Scientist: How does a small helical binder hold a surface where exposed hydrophobic side chains lie among charged ones? It has to cover the greasy parts without leaving polar groups unpaired. That is the problem posed by this site on a bacterial CdiA-CT RNase A domain-containing protein from Eubacteriales.

The target sequence is: MDKNGGHIQQRHVGKSNEFLLNRAAKERLDATSFSNKRTATKAIQENIRKNADQISNWLNNPKANYPLTLETTHQYPIGYGVKTTSGVMRGKKLYPKASKNVTYDLTSSKVFIVKDPQMPNKYKIITAYPVID

The starting minibinder is: DIDKEFDKLLKLIKKFINKYEKNGKISLKEARKIFGKLFKMLKELEEKAKNSKDPEEYMEMIKQQREFVKALKSDVMFEAMEEEEEEEEQ

Computed backbone of the complex, before any changes:
């Protein structure tokens, strides 16, 4: 997992609620995490497997040099997250009382890949995370 | 030429990813500049695509690129903000 995506994708595995609340507030984007590394690996592998035809078509199309976004829904919980409006910043700190909007039991994932001739599969995972509906 | 503009955008994205993966960090100022430029290019591409003869295909490509750049920005900007806070504490 880490070998395919470097340190960018590590920001979505096993993160605390405080980390996600702070991130959502600072980035003004949803902040999500897979529950743990095992769940992340399982979910990403299932996402890739379910999208295998899309990946193959993209790899075999030499004009498709853009990143590919892969989406799927799993039959099990994969993580949790915070919507961008969940946190309240006072100075540089996120205050948890005003930031308690954590969504649990997320079941959908996104995986972002780019072509990479150096990889055995000819693509590299750049990032992946659970999705808040 | 919209295809050439797409190639410029993709080249800039790949160059940034390679640099960021190698260095592991970026200043907050540099990150804001790069992502501001990327979103500006995406907006210009969207306007060109809307006025093209076959806008549906280009608009889908732009949607995918915008989603990727948003995901990339989220990961990069948060780390840059964390590093700036650490420097201020020292």
């Amino acid at each position: 997992m880490d070998k395919n995506g470097g340190h960018i994708q590590q920001r979505h595995v096993g993160k605390s609620n405080e980390f996600l609340l702070n991130r959502a507030a600072k980035e003004r984007l949803d902040a999500t995490s897979f529950s743990n590394k095992r769940t992340a690996t399982k979910a990403i592998q299932e996402n890739i497997r379910k999208n295998a035809d899309q990946i193959s078509n993209w790899l075999n199309n030499p004009k498709a040099n853009y990143p590919l976004t892969l989406e799927t829904t799993h039959q099990y919980p994969i993580g949790y997250g915070v919507k961008t409006t969940s946190g309240v910043m006072r100075g540089k700190k996120l205050y948890p009382k005003a930031s308690k909007n954590v969504t649990y039991d997320l079941t959908s994932s996104k995986v972002f890949i780019v072509k990479d001739p150096q990889m055995p599969n000819k693509y590299k995972i750049i990032t992946a995370y659970p999705v808040i509906d | 030429d919209i295809d050439k503009e797409f190639d410029k955008l993709l080249k800039l994205i790949k160059k940034f990813i390679n640099k960021y993966e190698k260095n592991g960090k970026i200043s907050l100022k540099e990150a804001r500049k790069i992502f501001g430029k990327l979103f500006k290019m995406l907006k210009e591409l969207e306007e060109k695509a809307k006025n093209s003869k076959d806008p549906e295909e280009y608009m889908e490509m732009i949607k995918q690129q915008r989603e990727f750049v948003k995901a990339l920005k989220s990961d990069v900007m948060f780390e840059a903000m964390e590093e700036e806070e650490e420097e201020e504490e020292q």

Colleague: The structures and every shift in binding are computed, with no measurement to confirm them. Initially, the binder's third helix makes most of the contacts. Its F68 lies against target P67, F112, V114 and I126, while its D75 pairs with target R23. Each round is compared with the reference, the best design so far.

Scientist: What does M77→I do in the third helix?

Colleague: The modelled interaction gets weaker. Both side chains only graze target E27, but binder S74 loses its backbone hydrogen bond to target R23. Isoleucine branches close to the backbone and may sit less comfortably in this helix, though the contacts don't establish that.

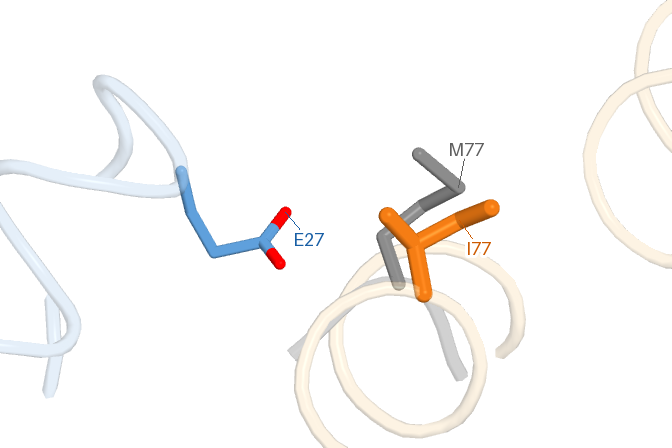
M77→I near target E27, with the old side chain gray, the new one orange and target residues blue. Dashes in these pictures mark polar contacts in a single prediction; the description keeps to bonds found in a majority of the models.

Scientist: And E88→A + E89→N, at the binder's C-terminal end?

Colleague: The design is about as likely to bind, by the model. Neither position has a lasting contact before or after, so removing these acids breaks no pairing with the target. The starting design stays the reference.

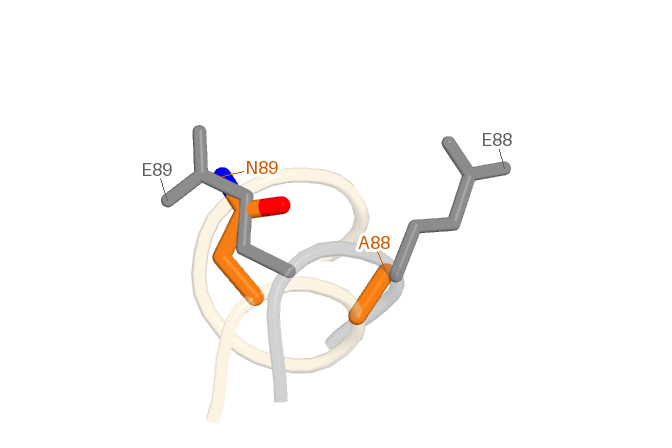
E88→A + E89→N, with the old binder overlaid on the new pose and no target residue near enough to draw.

Scientist: What about reversing the charge with E88→K?

Colleague: The modelled interaction is essentially unchanged. Lysine finds no stable partner either, which suggests that charge here matters little.

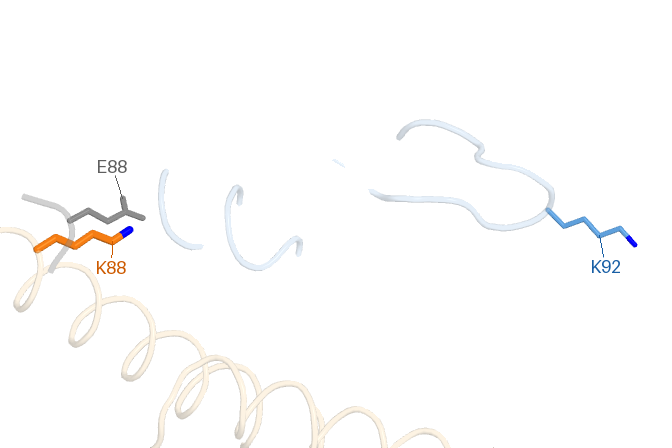
E88→K, shown with target K92.

Scientist: What comes of L10→Y in the first helix?

Colleague: The design is much more likely to bind, by the model. Leucine rests against target N65 and Y66, and tyrosine extends that contact to P67. Binder I13 now also meets P67, binder I17 reaches target I126, and binder Q65 hydrogen-bonds to the P67 backbone, although binder F68 loses target V114. Aromatic rings pack well against proline, and this one seems to seat the first helix more fully. L10→Y is carried into the new reference.

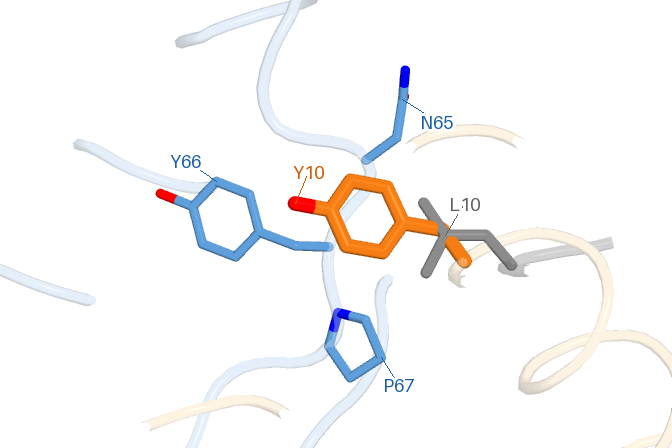
L10→Y beside target N65, Y66 and P67.

Scientist: How does Y10→I + M81→Q compare with that?

Colleague: It is less likely to bind, by the model. Isoleucine doesn't reach target P67, and binder I13, I17 and M61 lose their packing too. In the third helix, methionine lies along target K26 and E27, whereas the more polar glutamine only brushes them. Either mutation could contribute.

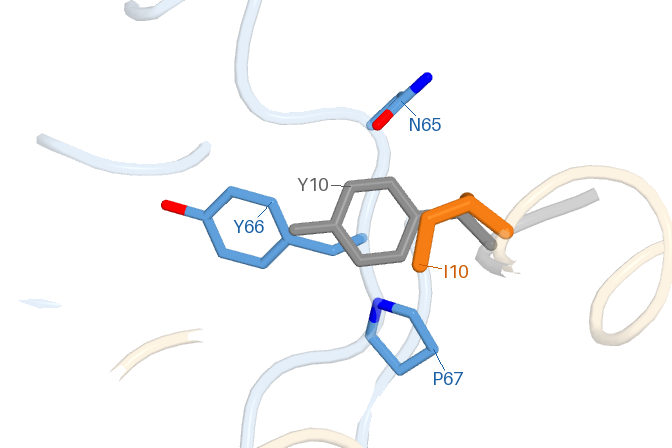
Y10→I with target N65, Y66 and P67.

Scientist: What happens with E89→N alone?

Colleague: The modelled interaction holds level. As before, neither side chain in this tail position engages the target, and the reference stands.

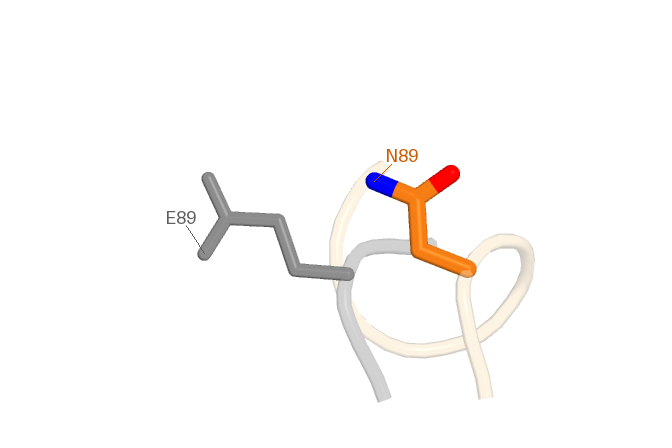
E89→N, with the old binder superimposed on the new pose and no target residue within drawing range.

Scientist: And I17→M + D75→N?

Colleague: The modelled interaction gets much weaker. Methionine in the first helix still touches target I126. In the third, aspartate forms a salt bridge with target R23, hydrogen-bonds to H12 and T127, and lies against I8. Neutral asparagine keeps only H12. Losing the charge at the centre of that network is a plausible cause, but binder I13 and M61 also lose packing, and the mutations aren't separated.

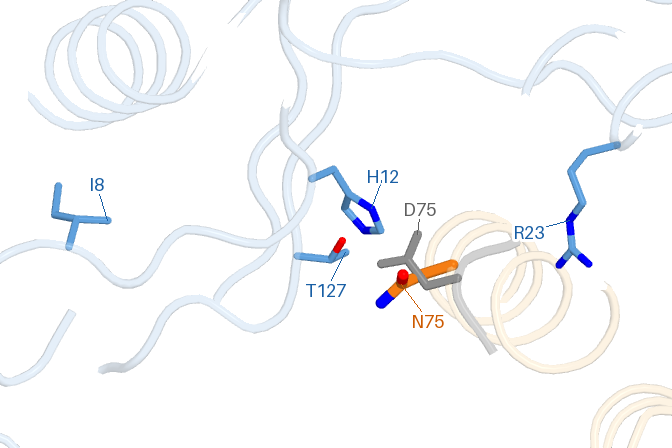
D75→N among target I8, H12, R23 and T127.

Scientist: What is the result of N18→M + M61→I?

Colleague: By the model, binding is much less likely. Binder N18, in the first helix, only skims target K124, and methionine there makes no lasting contact. Binder M61, in the third, leans on target Y66, and the shorter isoleucine loses it. That looks like the larger loss, though the pair leaves it uncertain.

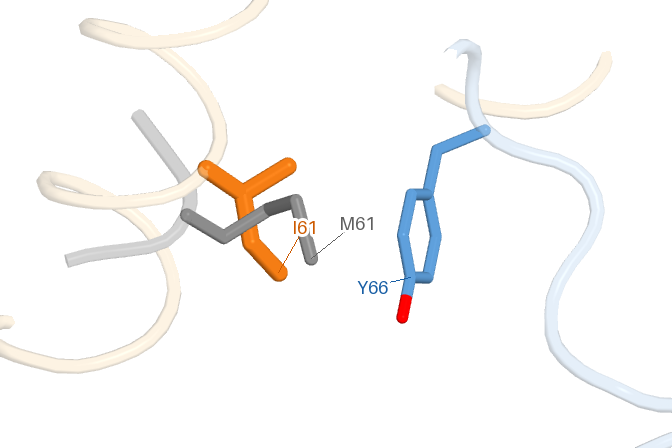
M61→I near target Y66.

Scientist: How does K14→H + Q65→Y fare?

Colleague: There is no appreciable change in the modelled interaction. Histidine in the first helix gains target V114. Tyrosine in the third trades a hydrogen bond to the target P67 backbone for packing against Y66 and P67, and binder Q64 gains contacts too. However, binder Y10 and I13 lose P67. Gains and losses may cancel, and neither mutation is kept.

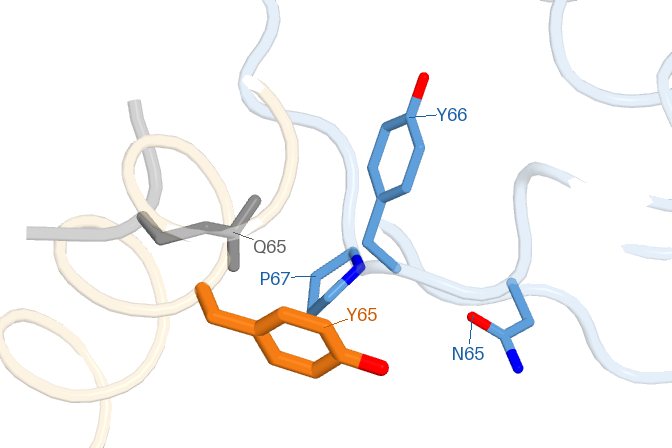
Q65→Y alongside target N65, Y66 and P67.

Scientist: What about D7→N + I17→F, both in the first helix?

Colleague: They make the modelled interaction far weaker. Asparagine just grazes target N65, where aspartate has no steady partner. Phenylalanine keeps isoleucine's contact with target I126 and adds K124. The ring may be too bulky there, but the contacts alone don't explain the drop.

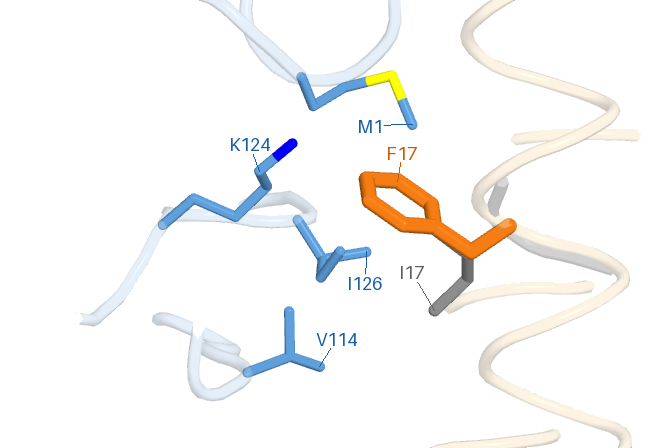
I17→F with target M1, V114, K124 and I126.

Scientist: And D7→A by itself?

Colleague: By the model, it is about as likely to bind as the reference. Alanine has no partner either, though binder F68 regains target V114 and binder D75 adds a salt bridge to target R11. The aspartate seems dispensable, which points toward I17→F in the previous round without clearing the asparagine.

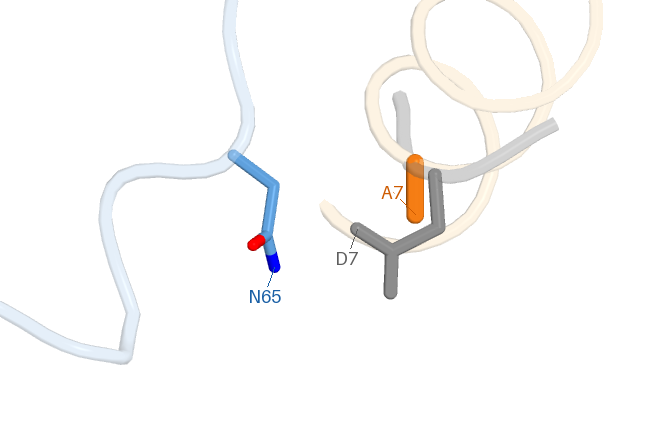
D7→A near target N65.

Scientist: What do Y20→I + F68→W do?

Colleague: The modelled interaction weakens. Tyrosine in the first helix covers target I8, and isoleucine loses that contact. Tryptophan keeps phenylalanine's partners, adds target T69 and V114, and hydrogen-bonds to the backbone of target L68. Its extra contacts may fail to repay the loss at I8, or the larger ring may itself fit awkwardly.

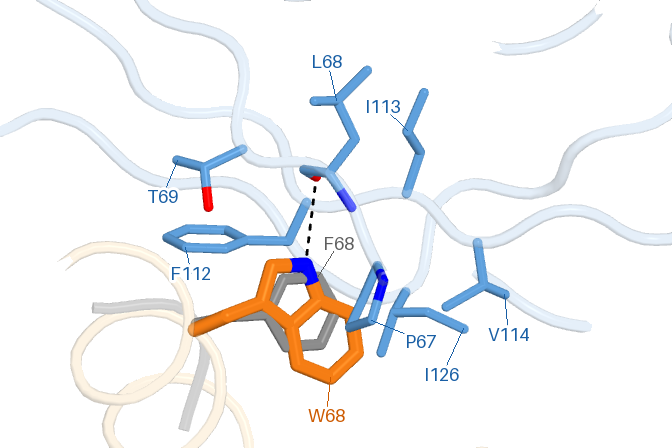
F68→W among target P67, L68, T69, F112, V114 and I126.

Scientist: What about E57→R + Q65→N, both in the third helix?

Colleague: The modelled interaction gets stronger. Arginine only skims target K63, where glutamate has no contact. The shorter asparagine gives up the hydrogen bond to the target P67 backbone and just brushes Y66 and P67. The gains lie elsewhere: binder Y10 and K14 reach target V114, and Y10 hydrogen-bonds to the backbone of target K115. Binder I13 and M81 lose some packing. The first helix may be settling differently, but neither mutation can be credited alone. Both join L10→Y in the reference.

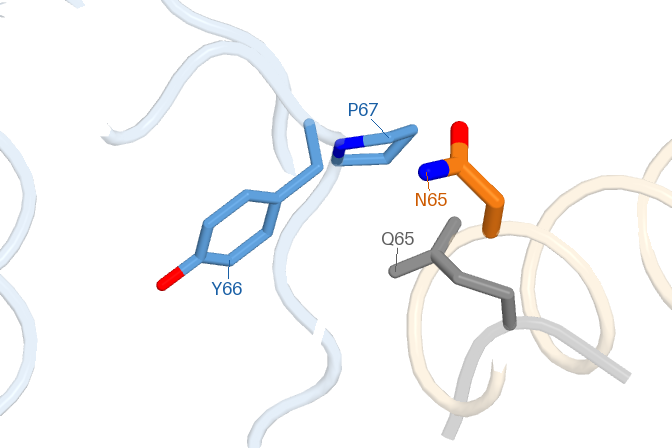
Q65→N next to target Y66 and P67.

Scientist: What does M61→L do to that design?

Colleague: It becomes far less likely to bind, by the model. Leucine still meets target Y66, but binder Q64 loses that ring, and binder Y10 loses both V114 and its hydrogen bond to K115 on the target. Isoleucine and leucine are both branched, so methionine's slender, flexible chain may be what lets its neighbours settle.

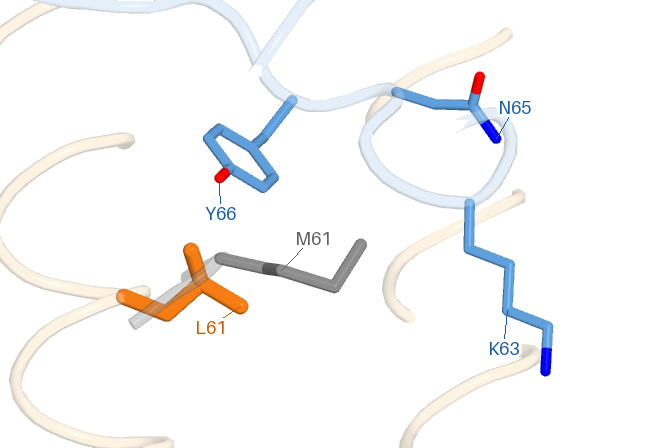
M61→L with target K63, N65 and Y66.

Scientist: And L9→F + I13→L in the first helix?

Colleague: The modelled interaction is much weaker. Position 9 stays off the target, while leucine at 13 presses on target P67, which isoleucine only grazes. Binder Y10 gains a hydrogen bond to the target N65 backbone, but binder K14, Q64 and F78 lose packing against target V114, Y66 and E27, respectively. Such scattered losses might reflect altered packing within the binder.

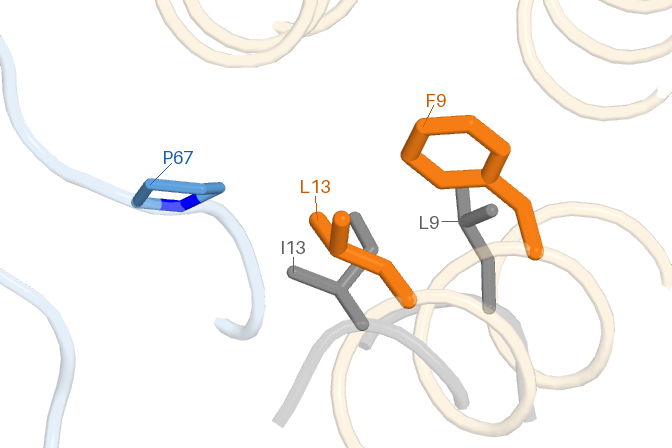
I13→L + L9→F near target P67.

Scientist: What happens with F6→Y + F78→Y?

Colleague: Binding is less likely, by the model. In the first helix, Y6 turns a glancing contact with target N65 into a hydrogen bond to its backbone, yet binder Y10 and K14 lose target V114, and Y10 loses its bond to K115. In the third, Y78 keeps target F19, R23 and the backbone hydrogen bond to E27, but no longer packs against E27. Either added hydroxyl could be shifting the fit.

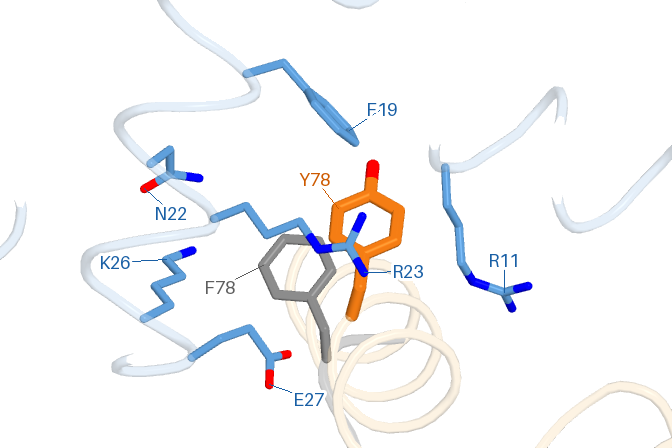
F78→Y among target F19, R23, K26 and E27.

Scientist: And Y10→H + E79→Q?

Colleague: The modelled interaction weakens sharply. The smaller, more polar histidine keeps only target N65, giving up Y66, P67, V114 and the bond to K115. In the third helix, glutamine hydrogen-bonds to target R11 but loses glutamate's salt bridge there and its hydrogen bond to target H7. Both losses could matter, and the reference stands.

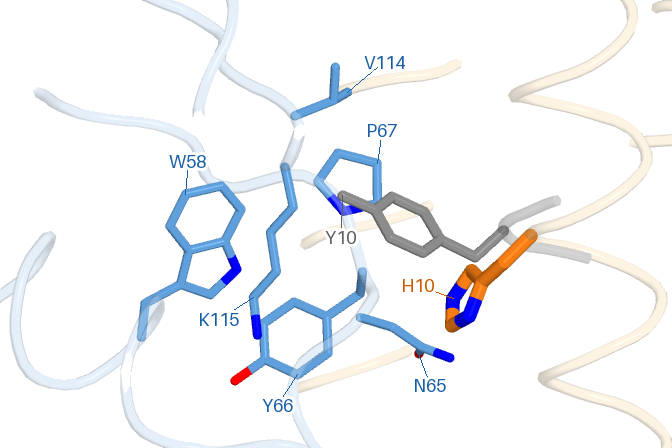
Y10→H with target N65, Y66, P67, V114 and K115.

Scientist: Which design is best overall, then?

Colleague: The one carrying L10→Y + E57→R + Q65→N. By the model, it is far more likely to bind than the start, and its interface is predicted with confidence.

Its sequence is: DIDKEFDKLYKLIKKFINKYEKNGKISLKEARKIFGKLFKMLKELEEKAKNSKDPERYMEMIKQNREFVKALKSDVMFEAMEEEEEEEEQ

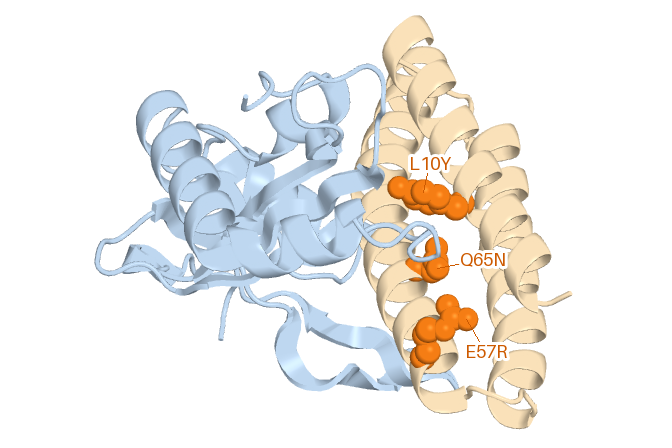
The final complex, with the target pale blue, the binder pale orange and side chains that differ from the start as orange spheres.

Scientist: So what does this target want from a binder?

Colleague: The predictions favor a large aromatic at binder position 10, with tyrosine spanning the target's N65, Y66 and P67 loop and reaching V114 and K115. They also favor methionine at 61 against target Y66. Single mutations support both choices.

The remaining evidence comes from contacts and paired mutations. The best design covers the target's hydrophobic strand residues with I17 and F68, target I8 with Y20, and target F19 with F78. Its acids D75 and E79 pair with target R23 and R11, and its E21, E67 and E85 meet target lysines. Arginine at 57 and asparagine at 65 are favored as a pair.

The predictions argue against branched replacements for binder M61 or M77 and, less directly, against neutralizing D75 or E79 or adding bulk at 17. They are largely indifferent to the changes tried at 88 and 89. An extra local contact is a poor guide here, because designs that gain one often lose others across the interface.